The target is a DUF1496 domain-containing protein from Methylobacterium.

Target sequence: MRLALPLLAALTVAALSRPAGAETIVNERFGCHTQEVTDRLFKLVMAGEEEAFGQLLKVSLASGECRSWKLGEEVRLENRTMTYGCIALKDSQDRCYWTPLSAIEKAN

Starting nanobody (VHH) sequence: EVQLVESGGGLVQPGRSLTLSCAASGFTLSNRFVGWYRQAPGKQRELVAAIWDGSTNYADSVKGRFTISRDNAKNSIYLQMNSLRPEDTALYYCAARVLNLNYYYWGQGTQVTVSS

Predicted complex (target, then binder):
């Protein structure tokens, strides 16, 4: 005796919900896998150390240590300090990038 | 087309105040490092004031006298210069930096002359 299981194809319209920690880039920033590299880049640019900033940023982008964020990119927030959030593209398996929290917080 | 246009420079007496303005068109300042630079004749261009990520920084020679501010609704930045001194005489430039791409947009500059 074969039990025929009825195949009920339920088409559920799943509302796309954001996971916990889902955010959107609202300010363009750079972020780095190493929080100290992000912090150093920020300090160099604010001090007007333009050559040192440019060299460190160029090397860090080329190596993949840092990336830039574009407005509207959807990200997940994995961890944070008072100043930085470790964020990654929401659907990626990438290691997160320590990025100034202002990247995902509404502009003042 | 991307432009930065400075205004508000002029001739002023020592101890007086002046406000510089910088208006951006073709791109948005609110997401960028923005700063005021100055260059006196025979000297290298120096950072005077910068604003980024809610933080500000000033050259030591202008701390307490100059204030940078940003008006996102007008896509503009300002430099309030108080207690002006003859050594503040320079061509003042507005700059916006594309930190992710490591290049700048520059204005043409506005002259500030502080003289008795």
């Amino acid at each position: 005796m074969r039990l025929a299981l009825p195949l009920l194809a339920a088409l559920t319209v799943a509302a796309l919900s954001r996971p916990a920690g889902a955010e959107t880039i609202v300010n363009e920033r750079f972020g780095c896998h190493t929080q100290e590299v992000t912090d150093r880049l920020f300090k160099l640019v604010m001090a007007g150390e333009e050559e040192a900033f440019g060299q460190l940023l160029k090397v860090s982008l080329a190596s993949g240590e840092c990336r830039s964020w574009k407005l509207g990119e959807e990200v997940r927030l994995e961890n944070r300090t008072m100043t930085y959030g470790c964020i990654a593209l929401k659907d990626s398996q990438d290691r997160c990038y320590w990025t100034p929290l202002s990247a995902i917080e509404k502009a003042n | 087309e991307v432009q930065l246009v400075e205004s508000g420079g002029g001739l002023v007496q020592p101890g007086r105040s002046l406000t510089l303005s910088c208006a951006a068109s073709g791109f948005t300042l609110s997401n960028r490092f923005v700063g005021w630079y100055r260059q006196a004749p025979g000297k290298q261009r120096e950072l005077v004031a910068a604003i980024w990520d809610g933080s500000t920084n000033y050259a030591d020679s202008v701390k307490g006298r100059f204030t940078i501010s940003r008006d996102n609704a007008k896509n503009s930045i300002y430099l309030q210069m108080n207690s002006l001194r003859p050594e503040d005489t320079a061509l003042y430039y507005c700059a916006a930096r594309v930190l992710n791409l490591n290049y700048y947009y520059w204005g043409q500059g506005t002259q500030v002359t502080v003289s008795s």

All structures and binding effects described here come from computational prediction, not from measurement.

The first design carries W52L in CDR2 and N100I in CDR3, and we would expect it to bind far more strongly than the starting nanobody. The starting sequence cannot be placed reliably on the target, whereas now Leu52 rests against the target's helical residues Phe42 and Met46, and Ile100 against its strand residue Ser68. Branched nonpolar side chains plausibly suit these surfaces, although neither replacement can be credited alone. This design becomes the parent, the running best on which further replacements are made.

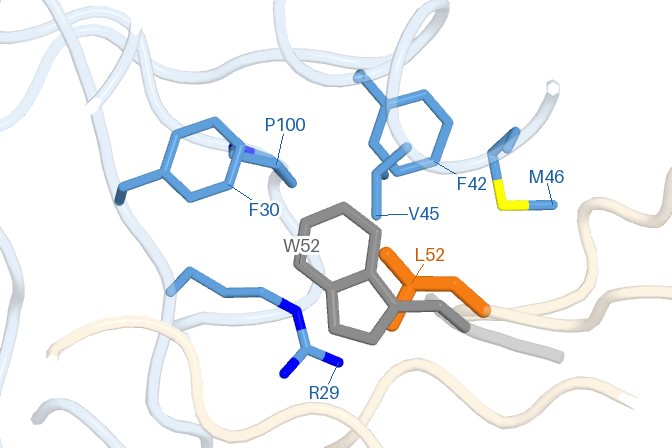
W52L near target Phe42, Val45 and Met46, with the old side chain in gray, the new one in orange and target residues in blue. Here and below, any dashes link polar atoms that lie close in one sampled model; some don't hold up in repeat predictions, and the text doesn't count them.

Following N57V in CDR2 and L99W in CDR3, the nanobody is predicted to bind far more weakly. In the parent, Asn57 lies against target Met46 and hydrogen-bonds to its backbone, while Leu99 contacts target Phe30. The new design has no dependable binding mode. Valine cannot form a side-chain hydrogen bond, and tryptophan may be too large at position 99. Neither is kept.

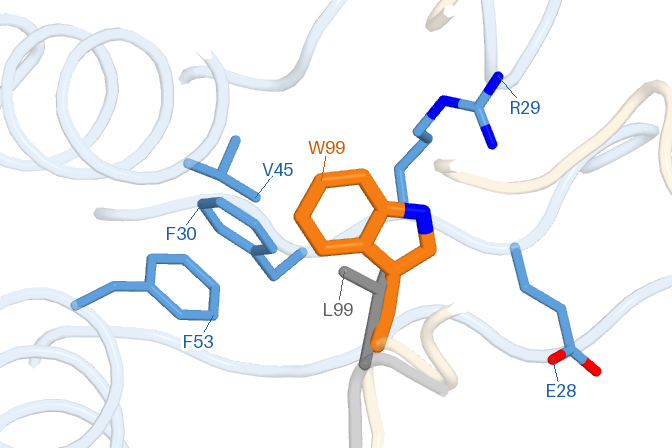
L99W, shown with target Arg29, Phe30, Val45 and Phe53.

For F33K in CDR1, the prediction is that binding is down. The parent's Phe33 covers target Val45 and Met46. Lys33 retains the Val45 contact, adding a hydrogen bond to that residue's backbone and a salt bridge to target Glu50, but it leaves Met46, and binder Leu47 separates from target Gly48. In this background the polar gains apparently fail to repay the lost packing, and the parent stands.

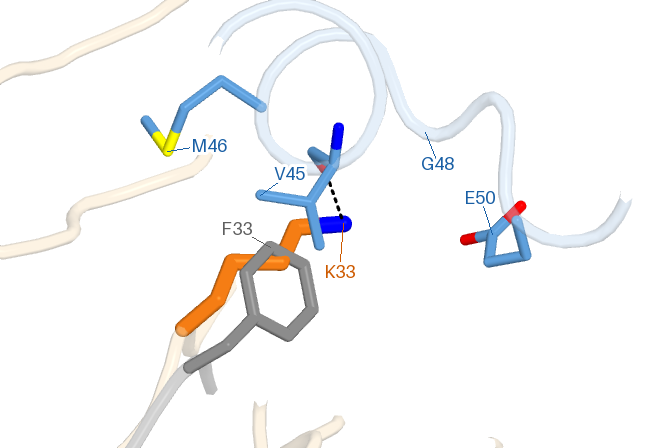
F33K, shown with target Val45, Met46, Gly48 and Glu50.

For the D53G design, altered in CDR2, we would expect weaker binding than the parent's. Binder Asp53 forms a salt bridge with target Arg29 and both touches and hydrogen-bonds to target Ser102. Glycine only grazes Arg29. Removal of the carboxylate and its interactions is the likely cause, and Asp53 is retained.

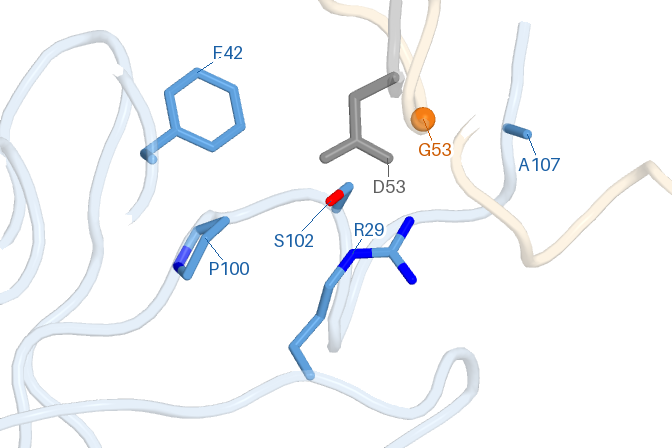
D53G among target residues including Arg29, Pro100 and Ser102.

With F33K and D53G combined, the nanobody is predicted to bind far more weakly. No reliable complex emerges, so new contacts cannot be assigned. The design gives up both the ring lying on target Val45 and Met46 and the carboxylate engaging target Arg29 and Ser102. The two individual penalties appear to compound, and the pair is discarded.

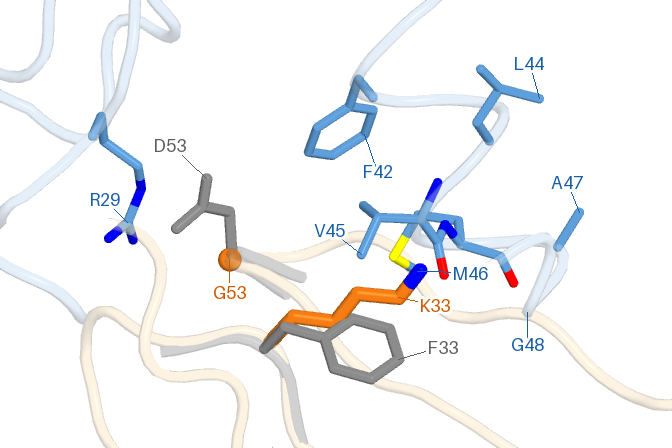
F33K and D53G laid onto the parent's pose, with target Arg29, Phe42, Val45 and Met46.

The computed call for F33L with L52D is that binding is sharply down. The parent's Phe33 and Leu52 together cover target Phe42, Val45 and Met46, whereas this design finds no well-defined position. Leucine keeps position 33 nonpolar, so the charge introduced at 52 is the more obvious suspect, but the effects are not separated here. The parent is unchanged.

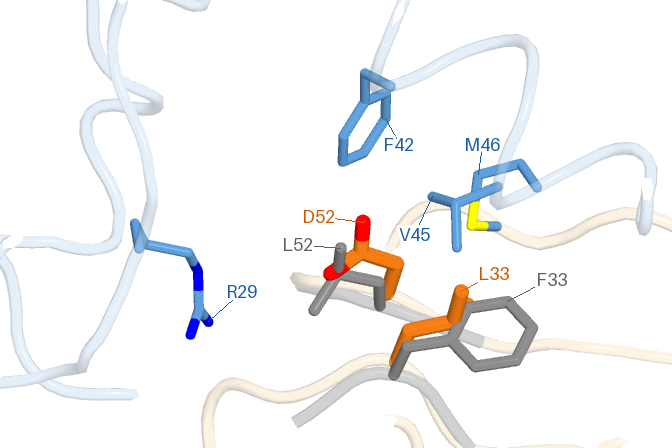
F33L and L52D superposed on the parent's pose, with target Phe42, Val45 and Met46.

For the design with T56S in CDR2 and N102D in CDR3, we would expect binding on par with the parent's. Threonine and serine at 56 both merely brush target Met46. Asp102 loses the marginal contact that Asn102 makes with target Gly54, while binder Leu47 gains one with target Ala47. Both replaced residues are peripheral in this complex, which may explain the tolerance. Neither replacement is carried forward.

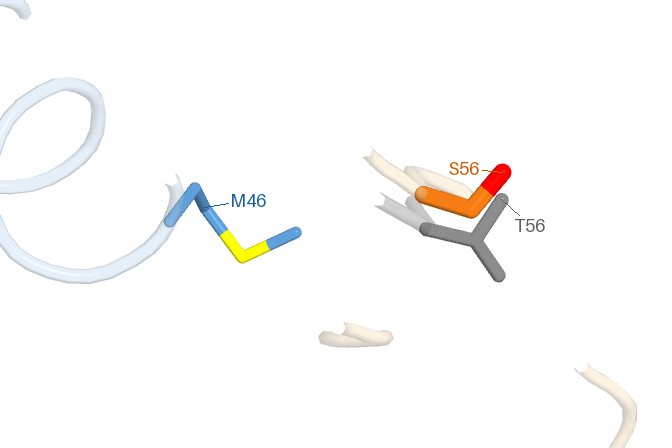
T56S beside target Met46.

Following N57W, the modelled nanobody binds more weakly. Trp57 preserves both the contact with target Met46 and the hydrogen bond to its backbone, and it also reaches target Ala47, so its own contacts do not explain the decline. Binder Leu47 does lose contact with target Gly48, suggesting that the large ring disturbs neighboring packing. Asn57 stays.

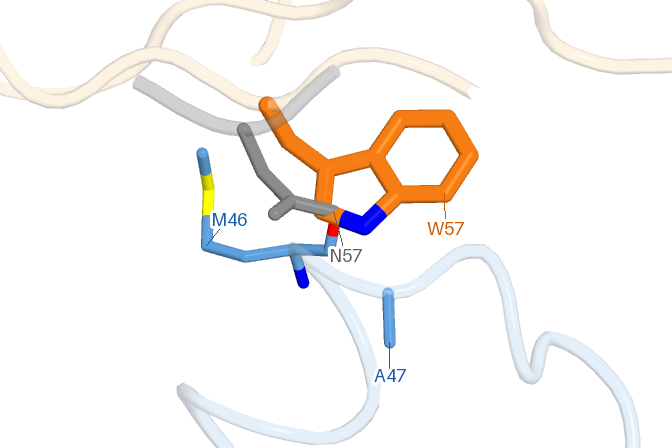
N57W beside target Met46 and Ala47.

For L52E, predicted binding is far down. Leu52's contacts with target Phe42 and Met46 give way to a complex too uncertain to interpret. A carboxylate is costly to strip of water against nonpolar side chains, which would account for both this single replacement and the earlier design containing L52D. The parent keeps Leu52.

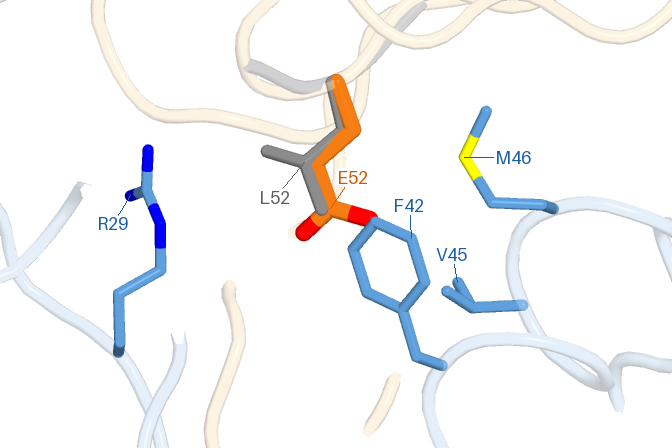
L52E laid onto the parent's pose, with target Arg29, Phe42, Val45 and Met46.

For the R97Q design, altered in CDR3, we would expect stronger binding than the parent's. Arg97 lies against target Phe53, whereas Gln97 only skims target Val45 and Phe53. The gains arise elsewhere: binder Arg45 forms a salt bridge with target Glu50, binder Leu47 meets target Ala47, and binder Leu99 reaches target Phe42. A shorter, neutral side chain may let the surrounding surfaces settle closer together. This design becomes the parent.

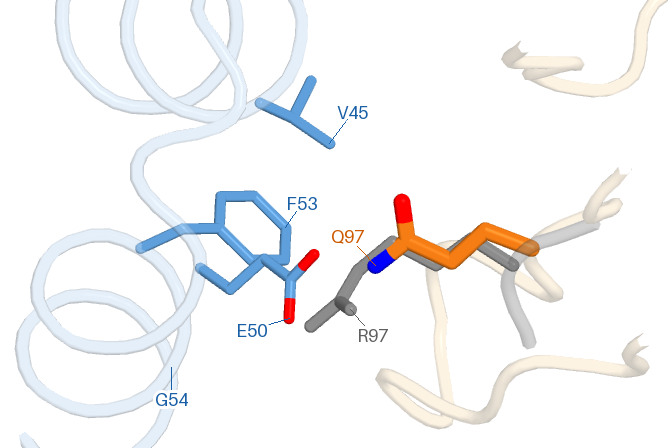
R97Q, shown with target Val45, Glu50, Phe53 and Gly54.

Following F33K together with Y103K in CDR3, the nanobody is predicted to bind more strongly. Lys33 keeps Phe33's contact with target Val45 and hydrogen-bonds to its backbone, but relinquishes target Met46. Binder Leu47 and Ala50 lose their packing against target Gly48 and Met46, respectively, and neither residue at 103 engages the target consistently. These contacts do not readily explain the gain. Because F33K alone is unfavorable in the earlier parent, the difference could reflect Y103K, the Gln97 background or both. Both replacements pass into the new parent.

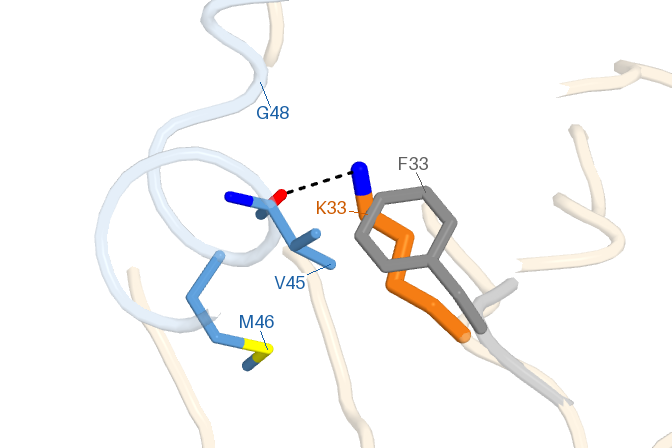
F33K, shown with target Val45, Met46 and Gly48.

The prediction for D53L is that binding is steeply down. Leucine can reproduce neither Asp53's salt bridge to target Arg29 nor its hydrogen bond to target Ser102, and the design lacks a credible bound arrangement. Together with D53G, this suggests that the site needs the carboxylate's chemistry, for which nonpolar bulk is no substitute. The replacement is dropped.

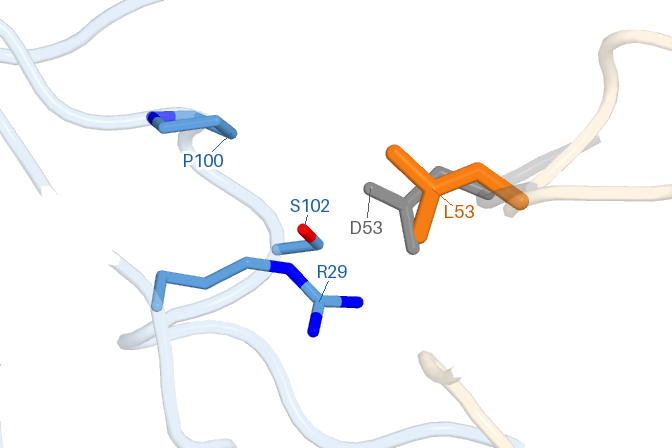
D53L, shown with target Arg29, Pro100 and Ser102.

For the design with N31Y in CDR1 and I100K, we would expect binding far weaker than the parent's. Binder Asn31 contacts target Asn27 and hydrogen-bonds through its backbone to target Arg29, while Ile100 now sits against target Glu28, Arg29 and Ser68. The new design cannot be positioned with confidence. Lysine may pack poorly and repel Arg29, or tyrosine may fit badly at 31. Neither is adopted.

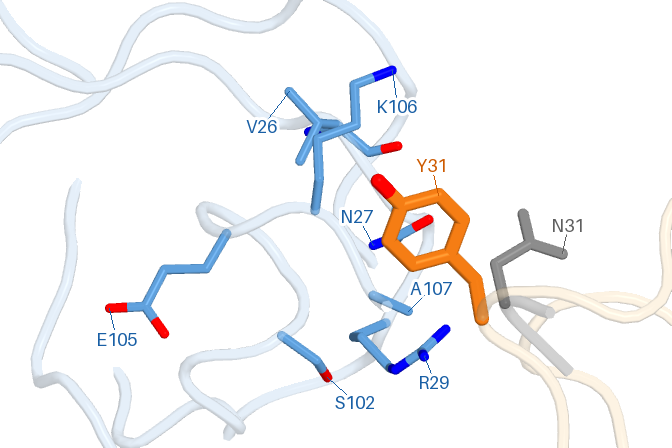
N31Y superposed on the parent's pose, with target residues including Asn27, Arg29 and Ser102.

Following A50M in CDR2, the nanobody is computed to bind far more weakly. Ala50 scarcely reaches target Met46, whereas Met50 presses against target Val45 and Met46. However, binder Leu47 parts from target Ala47, and binder Leu99 from target Arg29. The longer side chain may act as a wedge, gaining local contact at the expense of the wider fit. Ala50 is retained.

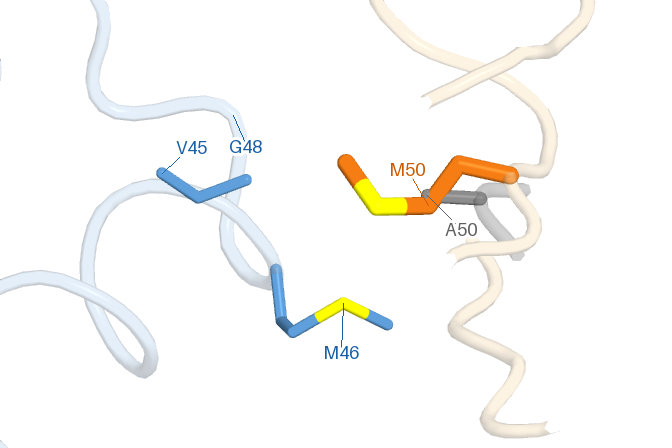
A50M, shown with target Val45, Met46 and Gly48.

The call for I51F in CDR2 with N102D is that predicted binding is sharply down. In the parent, Ile51 has only a glancing contact with target Met46, and Asn102 now rests on target Phe53. No trustworthy complex is obtained after the replacements. Phenylalanine may distort CDR2, or aspartate, tolerated earlier alongside T56S, may cost more now that position 102 meets an aromatic ring. The parent stands.

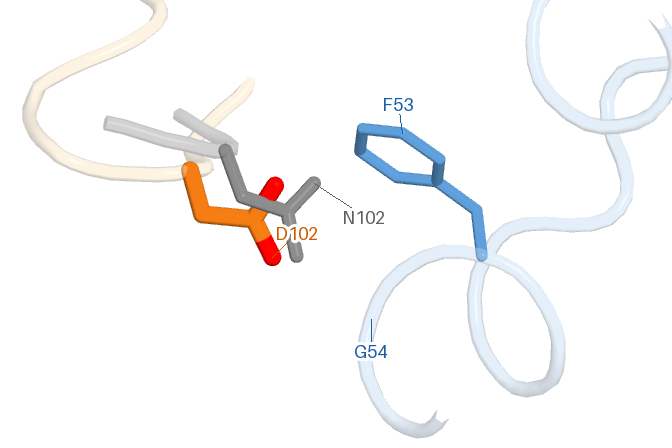
N102D laid onto the parent's pose, with target Phe53 and Gly54.

For the L52R and D53G design, we would expect much weaker binding than the parent's. Its placement on the target is unresolved. The pair puts a charge where Leu52 meets target Phe42 and Met46, and removes Asp53's links to target Arg29 and Ser102. Both changes probably contribute, in line with earlier replacements at these positions, and neither is kept.

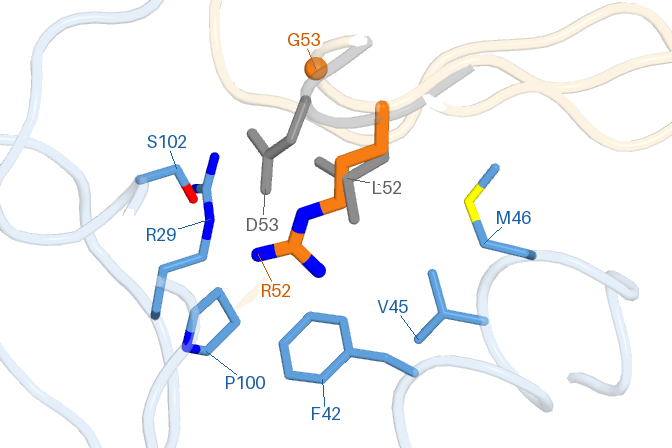
L52R and D53G superposed on the parent's pose, with target Arg29, Phe42, Met46 and Ser102.

Following S30Y in CDR1 and N57V, the nanobody is predicted to bind more weakly. Ser30 hardly meets target Ala107, whereas Tyr30 lies against it and hydrogen-bonds to its backbone. Val57 stays on target Met46 but lacks Asn57's hydrogen bond. That loss may outweigh the new contacts at 30, although neither replacement is tested alone. The parent is unchanged.

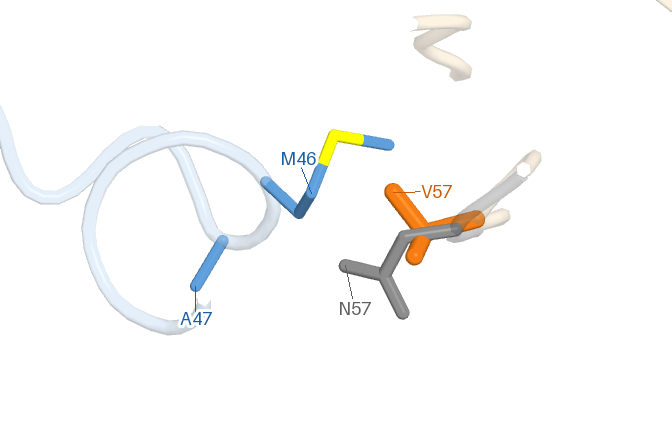
N57V beside target Met46 and Ala47.

For N31Y with Y104R in CDR3, computed binding is far down. Tyr31 preserves the contact with target Asn27 and the backbone hydrogen bond to target Arg29. Arg104, like Tyr104, lies against target Glu50, without forming a salt bridge. Binder Tyr37 gains a hydrogen bond to that glutamate and binder Ala50 meets target Met46, while binder Leu99 leaves target Arg29. These shifts do not explain so large a decline. Both replacements are discarded.

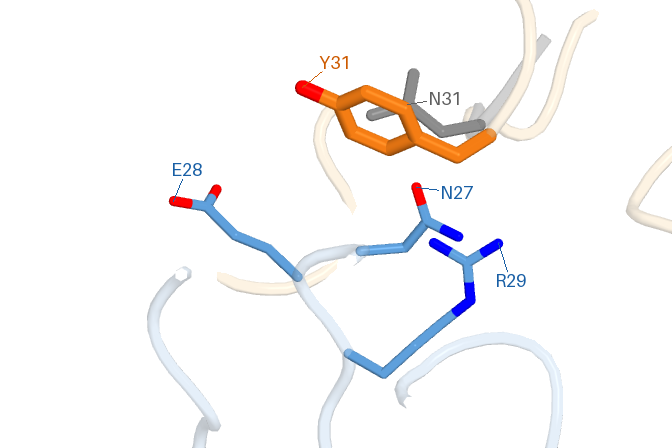
N31Y, shown with target Asn27, Glu28 and Arg29.

The best design overall carries F33K, W52L, R97Q, N100I and Y103K. Its interface is modelled with confidence, and it is predicted to bind far more strongly than the starting nanobody.

Final sequence: EVQLVESGGGLVQPGRSLTLSCAASGFTLSNRKVGWYRQAPGKQRELVAAILDGSTNYADSVKGRFTISRDNAKNSIYLQMNSLRPEDTALYYCAAQVLILNKYYWGQGTQVTVSS

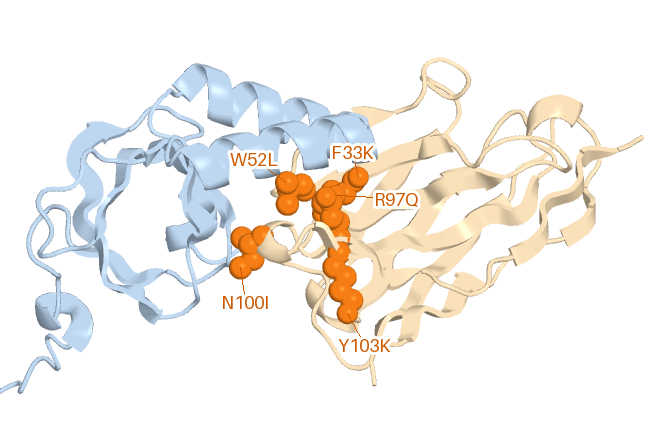
The whole final complex, with the target in pale blue, the binder in pale orange and side chains that differ from the start as orange spheres.

The predictions favor a binder that combines aliphatic packing with well-placed polar groups. Leu52 covers target Phe42 and Met46, Leu99 spans target Arg29, Phe30, Phe42 and Val45, and Ile100 meets target Glu28, Arg29 and Ser68. Position 53 favors aspartate, which engages target Arg29 and Ser102, and position 57 a compact hydrogen-bonding residue, asparagine, at the backbone of target Met46. Small alanine at 50 and neutral glutamine at 97 appear to leave room for this fit. Lys33, which hydrogen-bonds to the backbone of target Val45, is favored only in the design that also has Gln97 and Lys103. Binder Asn31, Leu47, Asn72, Asn102 and Tyr104 complete the interface at target Asn27, Ala47, Asn108, Phe53 and Glu50, respectively.

The predictions argue against charge at binder position 52, loss of the carboxylate at 53 and added bulk at 50 or 57. They also disfavor Tyr31, Phe51, Val57, Trp99, Lys100 and Arg104 in the binder, though only on the evidence of paired replacements. An extra local contact is not enough to raise predicted affinity for this target, so each replacement is best judged by its effect on the whole interface.